A nanobody against a cation diffusion facilitator protein

The surface this nanobody covered was a patch of helices, strand and connecting loop on a cation diffusion facilitator family protein from Gammaproteobacteria. It was rich in arginine, with small hydrophobic side chains and exposed backbone in between. Every structure and outcome described here was computed, so each statement about binding is a model's prediction and not a measurement.

The target, possibly one domain of the full protein, was: MLAFTAFLLARETKGLLIGEPAHAHVTDSLLRIAASDPDVRAANGVFTMQMGPNQVVAALSAEFEDSRTTPQIEACVGRIEAAAKQQHPELTALFIKPQTPETWRAQRAQIESGAKTE

The starting nanobody was: QVQLVESGGGLVQPGGSLRLSCAASGSTGRVILSGWYRQAPGKQRELVAHITSDGSIEYADSVKGRFTISRDNAKNTVYLQMNSLKPEDTAVYYCNEQEEEDDDDGGGPTRIRTSWGQGTQVTVSS

Residues are numbered sequentially along each chain, without an antibody numbering scheme. At the start, the binder's CDR3 loop made most of the contacts, reaching from the target's helix around Ala35, across the strand from Arg41 to Asn44, to the helix bearing Arg105 and Arg108. The binder's framework residues Arg45 and Trp116 rested against the target's Pro38. Each round altered the current lead, which at first was this starting design.

1. T110L left predicted binding about where it was. The binder's Thr110, in CDR3, had only grazed the target's Leu31, and leucine brushed Leu31 and Asn44 just as lightly. Nearby, the binder's Ile112 lost its contact with the target's Arg32. The extra hydrophobic bulk apparently found little to bury itself against, and the change was dropped.

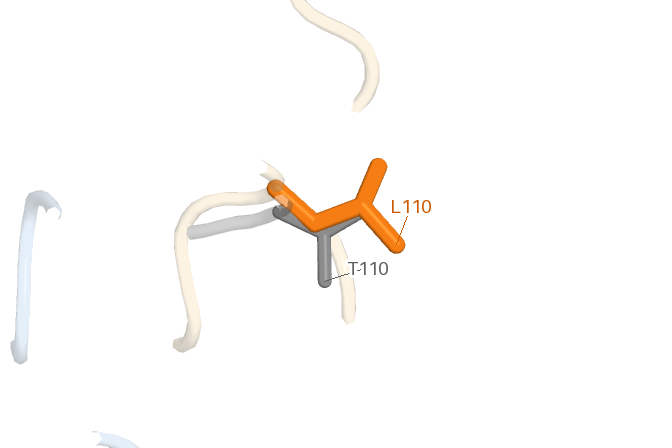
T110L, with no target residue near enough to be drawn; in the close-ups the old side chain is gray, the new one orange and the target's residues blue. The close-ups each come from a single predicted structure, whose polar contacts are dashed; the text follows the consensus of the predictions, so the two can differ.

2. With R113K, the design ranked about level with the current lead. Arginine and lysine at this CDR3 position both made only glancing contact with the target's Arg41 and Ala42. One long, positive side chain seemed to serve as well as the other, and Arg113 stayed.

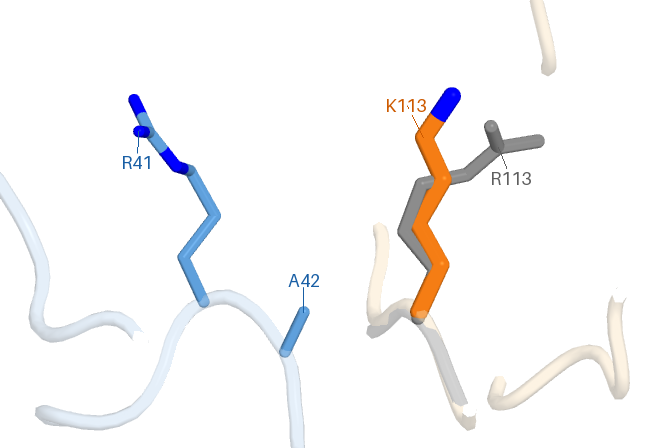
R113K beside the target's Arg41 and Ala42.

3. D103E + R111Y was predicted to impair binding. The binder's Asp103 had only skirted the target's Arg105, but Arg111 had been well connected: it lay against Asn44 and Pro101, hydrogen-bonded to Asn44 and formed a salt bridge with Glu63. The variant could not be placed on the target with confidence. Tyrosine cannot form that salt bridge, which may have outweighed any relief from taking a positive charge away from the target's Arg105, though the two changes were not tested apart.

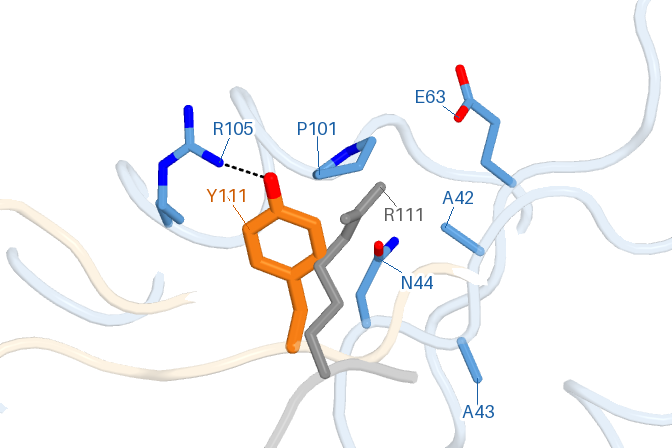
R111Y among the target's Asn44, Glu63, Pro101 and Arg105.

4. Q98I + R111L ranked lower than the current lead. In CDR3, Gln98 had rested on the target's Ala35 and hydrogen-bonded to Ser36, while Arg111 had engaged Asn44 and Glu63. No reliable pose emerged for the variant. Both replacements were hydrocarbon side chains, unable to supply those polar bonds, so either could have been responsible.

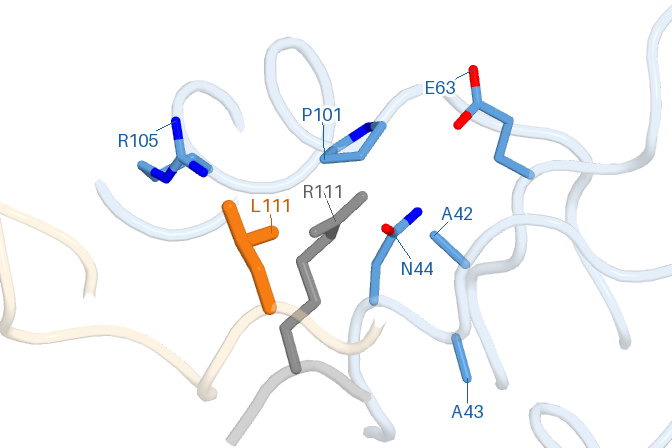
R111L with the target's Asn44, Glu63, Pro101 and Arg105 around it.

5. The combination R111Y + I112L + R113E was predicted to impair binding. The binder's Ile112 had nestled against the target's Leu31, Arg32 and Ala35, while its backbone hydrogen-bonded to that of Ala43. The changes reshaped this side chain, removed the charge at 111 and reversed the one at 113, and the resulting pose was uncertain. Blame could not be divided, and the starting design remained the current lead.

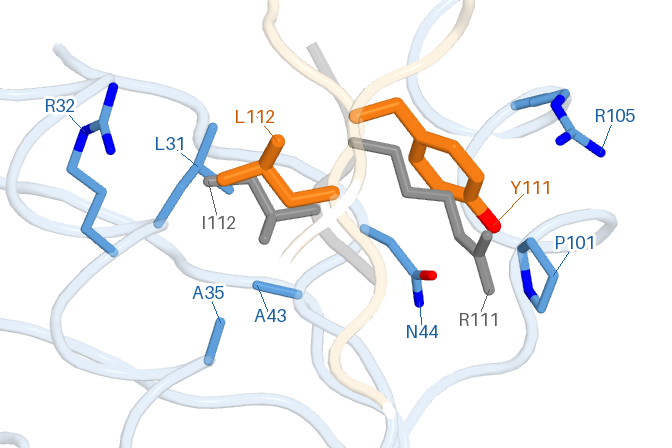
R111Y and I112L, laid onto the earlier design's pose, near the target's Leu31, Arg32, Ala35, Asn44 and Pro101.

6. I32M made no appreciable difference to the ranking. The binder's Ile32, in CDR1, had lightly touched the target's Arg32, whereas the more flexible methionine held no steady contact. The binder's Ile112 also slipped away from Arg32. These contacts appeared to count for little, and isoleucine was retained.

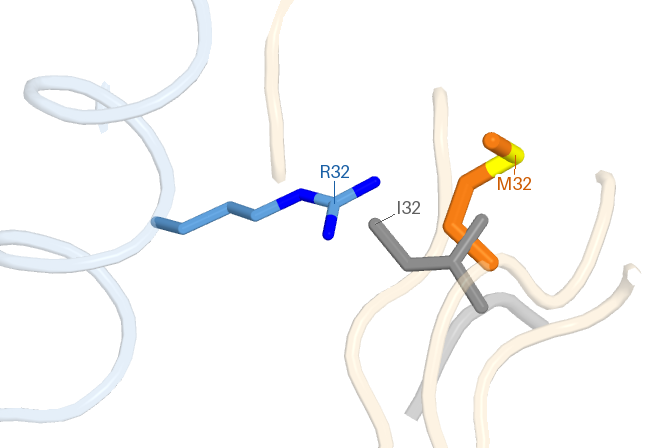
I32M next to the target's Arg32.

7. R113N lowered the design's rank. The binder's Arg113 had made only faint contact with the target's Arg41 and Ala42, yet the asparagine variant had no dependable pose. The contacts did not explain this. Since lysine had been tolerated, length or positive charge may have mattered, perhaps in shaping a CDR3 crowded with acidic residues.

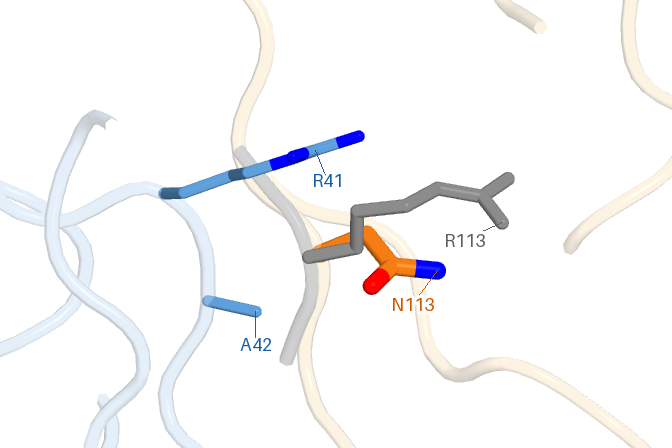
R113N alongside the target's Arg41 and Ala42.

8. I32L + P109E + T114I was predicted to impair binding. The binder's Ile32 had been marginal, but Pro109 had leaned on the target's Arg108. Thr114 had sat against Ala35 and Arg41, with a hydrogen bond to the backbone of Ala35 and a backbone-to-backbone bond with Arg41. The variant's placement was unresolved. Isoleucine might have crowded that close approach, or losing proline might have loosened the loop; the round could not say which.

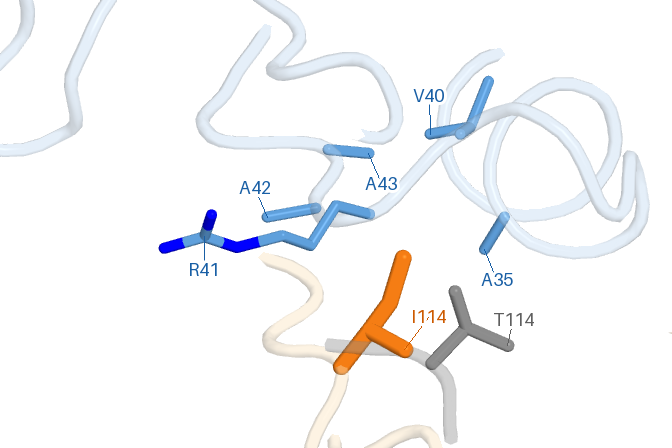
T114I near the target's Ala35, Val40, Arg41, Ala42 and Ala43.

9. I112V was predicted to improve binding. Valine, one carbon shorter, kept the contacts with the target's Leu31 and Ala35 and the backbone hydrogen bond to Ala43, while giving up Arg32. A compact, beta-branched residue suits an extended backbone, and it may have fitted more comfortably between the target's helix and strand. This variant became the current lead.

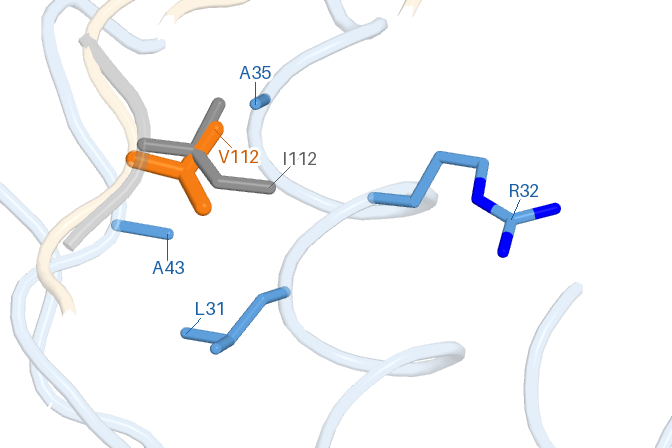
I112V among the target's Leu31, Arg32, Ala35 and Ala43.

10. For P109T, predicted binding was essentially unchanged. The binder's Pro109 had lain against the target's Arg108 and hydrogen-bonded to it through the backbone. Threonine made a hydrogen bond to Arg108 but lost the packing, and the binder's Tyr37 lost a hydrogen bond to the target's Ser36. The position evidently did not require proline, but with nothing gained, proline stayed.

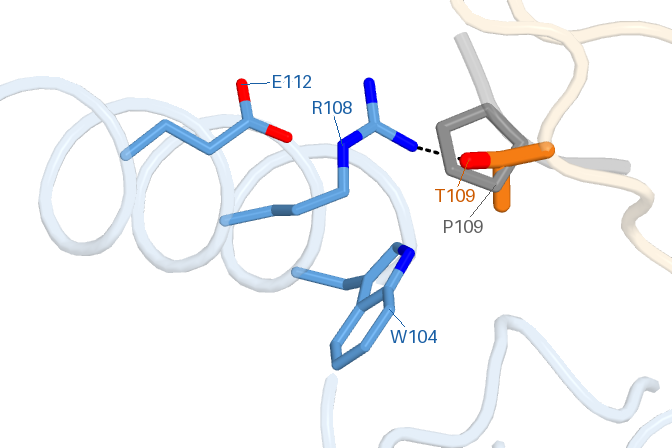
P109T with the target's Trp104, Arg108 and Glu112.

11. N96H + D103W ranked higher than the current lead. At the base of CDR3, Asn96 had made no lasting contact, and histidine only brushed the target's Ala35 and Ser36. Asp103 had just reached Arg108, whereas tryptophan spread across the target's Asn44, Pro101, Trp104, Arg105 and Arg108. The binder's Asp104 also gained a salt bridge to Arg105, and Asp105 settled against that same arginine. A broad indole ring suits proline, aromatic and arginine neighbors, making Trp103 the likelier contributor, although it was not tested alone. Both changes were carried forward.

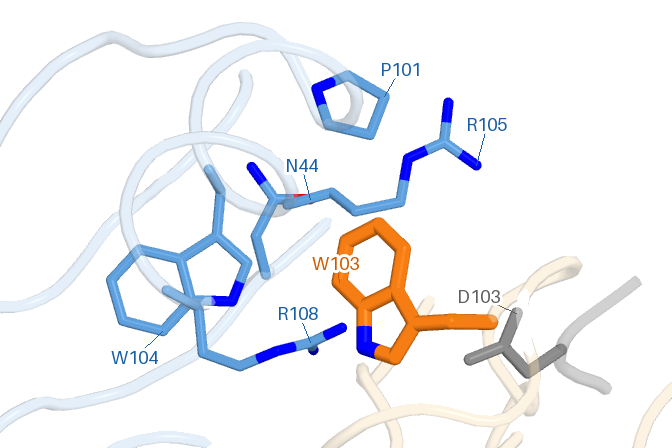
D103W against the target's Asn44, Pro101, Trp104, Arg105 and Arg108.

12. T114A was predicted to improve binding by a large margin. Alanine gave up threonine's hydrogen bond to the target's Ala35 and its packing against Arg41, but still touched Ala35 and kept the backbone bond to Arg41. The binder's Gln98 gained contact with the target's Arg32. The likely reading was that space was tight here, and a smaller side chain let the loop seat better. The current lead now carried Ala114.

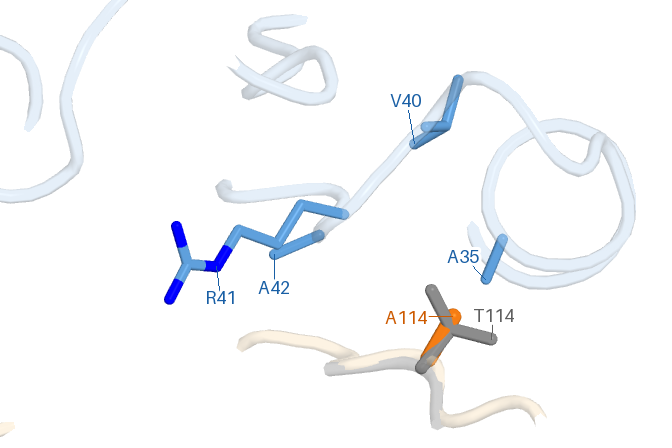
T114A beside the target's Ala35, Val40, Arg41 and Ala42.

13. L33I + T110D + A114G moved the design higher in the ranking. In CDR1, Ile33 lay against the target's Arg32 as leucine had, and Asp110 skimmed Leu31 and Asn44 as threonine had. Gly114 lost the contact with Ala35 but preserved the backbone bond to Arg41. Elsewhere, the binder's Gln98 lost its packing with Arg32 and its bond to Ser36, and Asp105 lost a salt bridge to the target's Arg105. These contacts did not account for the gain. Still less bulk at 114, or added negative charge near a basic surface, might have helped, and all three changes were kept together.

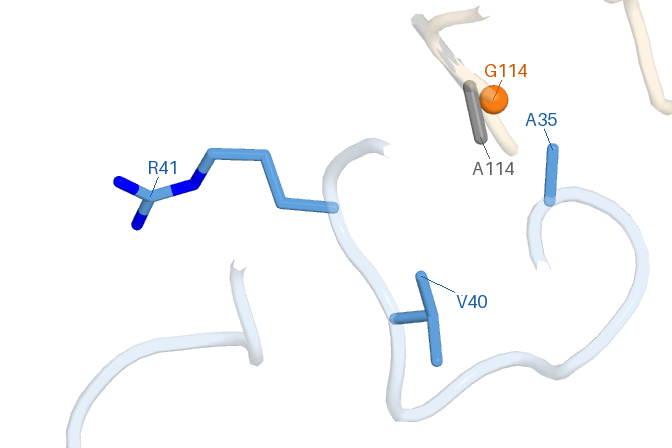
A114G near the target's Ala35, Val40 and Arg41.

14. R111K + V112L ranked far lower than the current lead. Arg111 had held the target's Asn44, Pro101 and Glu63, and Val112 had fitted against Leu31 and Ala35. The variant found no convincing position on the target. Lysine keeps the charge but lacks arginine's flat, multiply hydrogen-bonding head, and leucine is larger than valine and branches farther out. Either difference could have disturbed this stretch, and both changes were discarded.

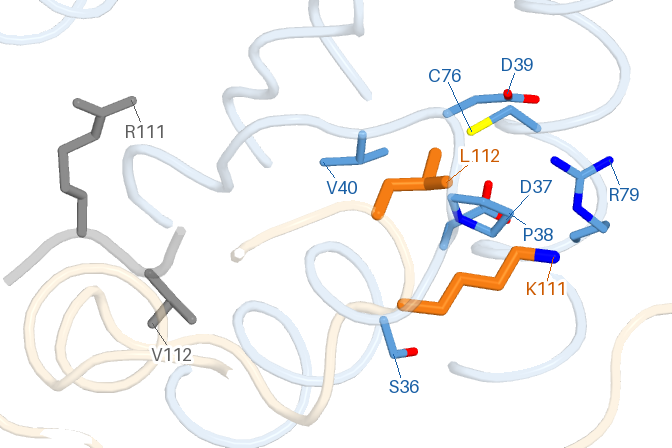
R111K and V112L, laid onto the earlier design's pose, with the target's Ser36, Asp37, Pro38, Asp39, Val40, Cys76 and Arg79 drawn.

15. Q98F + D105N + D110E was predicted to impair binding severely. The binder's Gln98 had touched the target's Ala35 and hydrogen-bonded to the backbone of Arg32. Asp105 had rested on the target's Arg105 and formed a salt bridge with Arg108, while Asp110 was peripheral. No trustworthy pose was obtained. Phenylalanine could not make glutamine's bond, and asparagine lacked the charge for the bridge, so there were plausible causes at both positions.

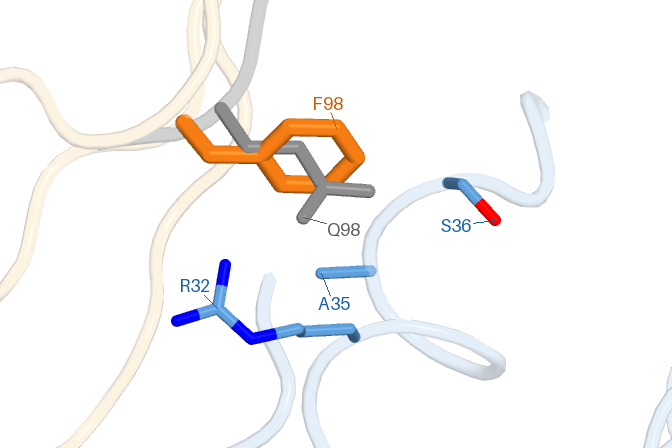
Q98F by the target's Arg32, Ala35 and Ser36.

16. W103D + D110T, which restored two starting residues, ranked lower. Position 110 kept its faint contacts, but the binder's Asp103 merely grazed the target's Arg108, vacating the patch that tryptophan had covered. The binder's Asp105 lost its hold on Arg105 and Arg108, and Gly107 lost a backbone bond to Arg108, although Pro109 regained contact there. Together with round 11, this suggested that Trp103 both covered the patch and steadied the surrounding loop, though position 110 may have contributed. The current lead stood.

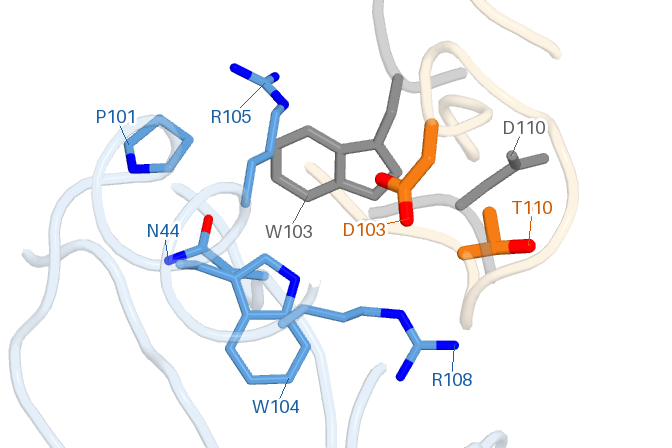
W103D + D110T, with the target's Asn44, Pro101, Trp104, Arg105 and Arg108 drawn.

The best design overall came from round 13 and differed from the start by L33I + N96H + D103W + T110D + I112V + T114G. It ranked far higher than the starting nanobody, and its interface was predicted with confidence.

Its sequence was: QVQLVESGGGLVQPGGSLRLSCAASGSTGRVIISGWYRQAPGKQRELVAHITSDGSIEYADSVKGRFTISRDNAKNTVYLQMNSLKPEDTAVYYCHEQEEEDWDDGGGPDRVRGSWGQGTQVTVSS

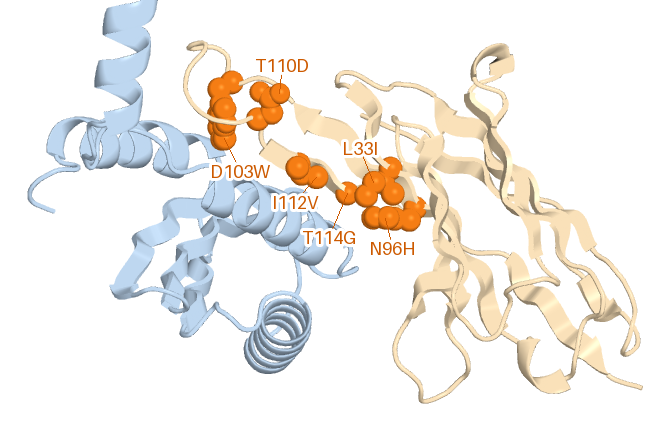
The whole final complex, with the target pale blue, the binder pale orange and the side chains that differ from the start as orange spheres.

What the predictions favored against this target was a CDR3 that lay close along the target's strand, with backbone bonds from binder positions 112 and 114 to Ala43 and Arg41. Single changes supported small side chains there: valine at 112, against the target's Leu31 and Ala35, and alanine at 114, where glycine also served in combination. Bulk was favored at 103, where tryptophan covered the target's Pro101, Trp104 and neighboring arginines.

Around these, the preferred design had Arg111 engaging the target's Asn44 and Glu63, Asp104 and Asp105 pairing with the target's Arg105 and Arg108, and Gln98 bonding to the helix at Arg32. The binder's CDR1 isoleucines met that same Arg32, and its framework touched Pro38 and Arg79. Position 113 accepted arginine or lysine, while 32, 109 and 110 each tolerated a substitution without benefit.

The predictions argued against asparagine at 113 and a return to larger side chains at 112 or 114. Every variant that replaced Arg111, put a hydrophobic residue at 98 or neutralized Asp105 also ranked lower, so these are best avoided too, though each was only ever tried alongside other changes.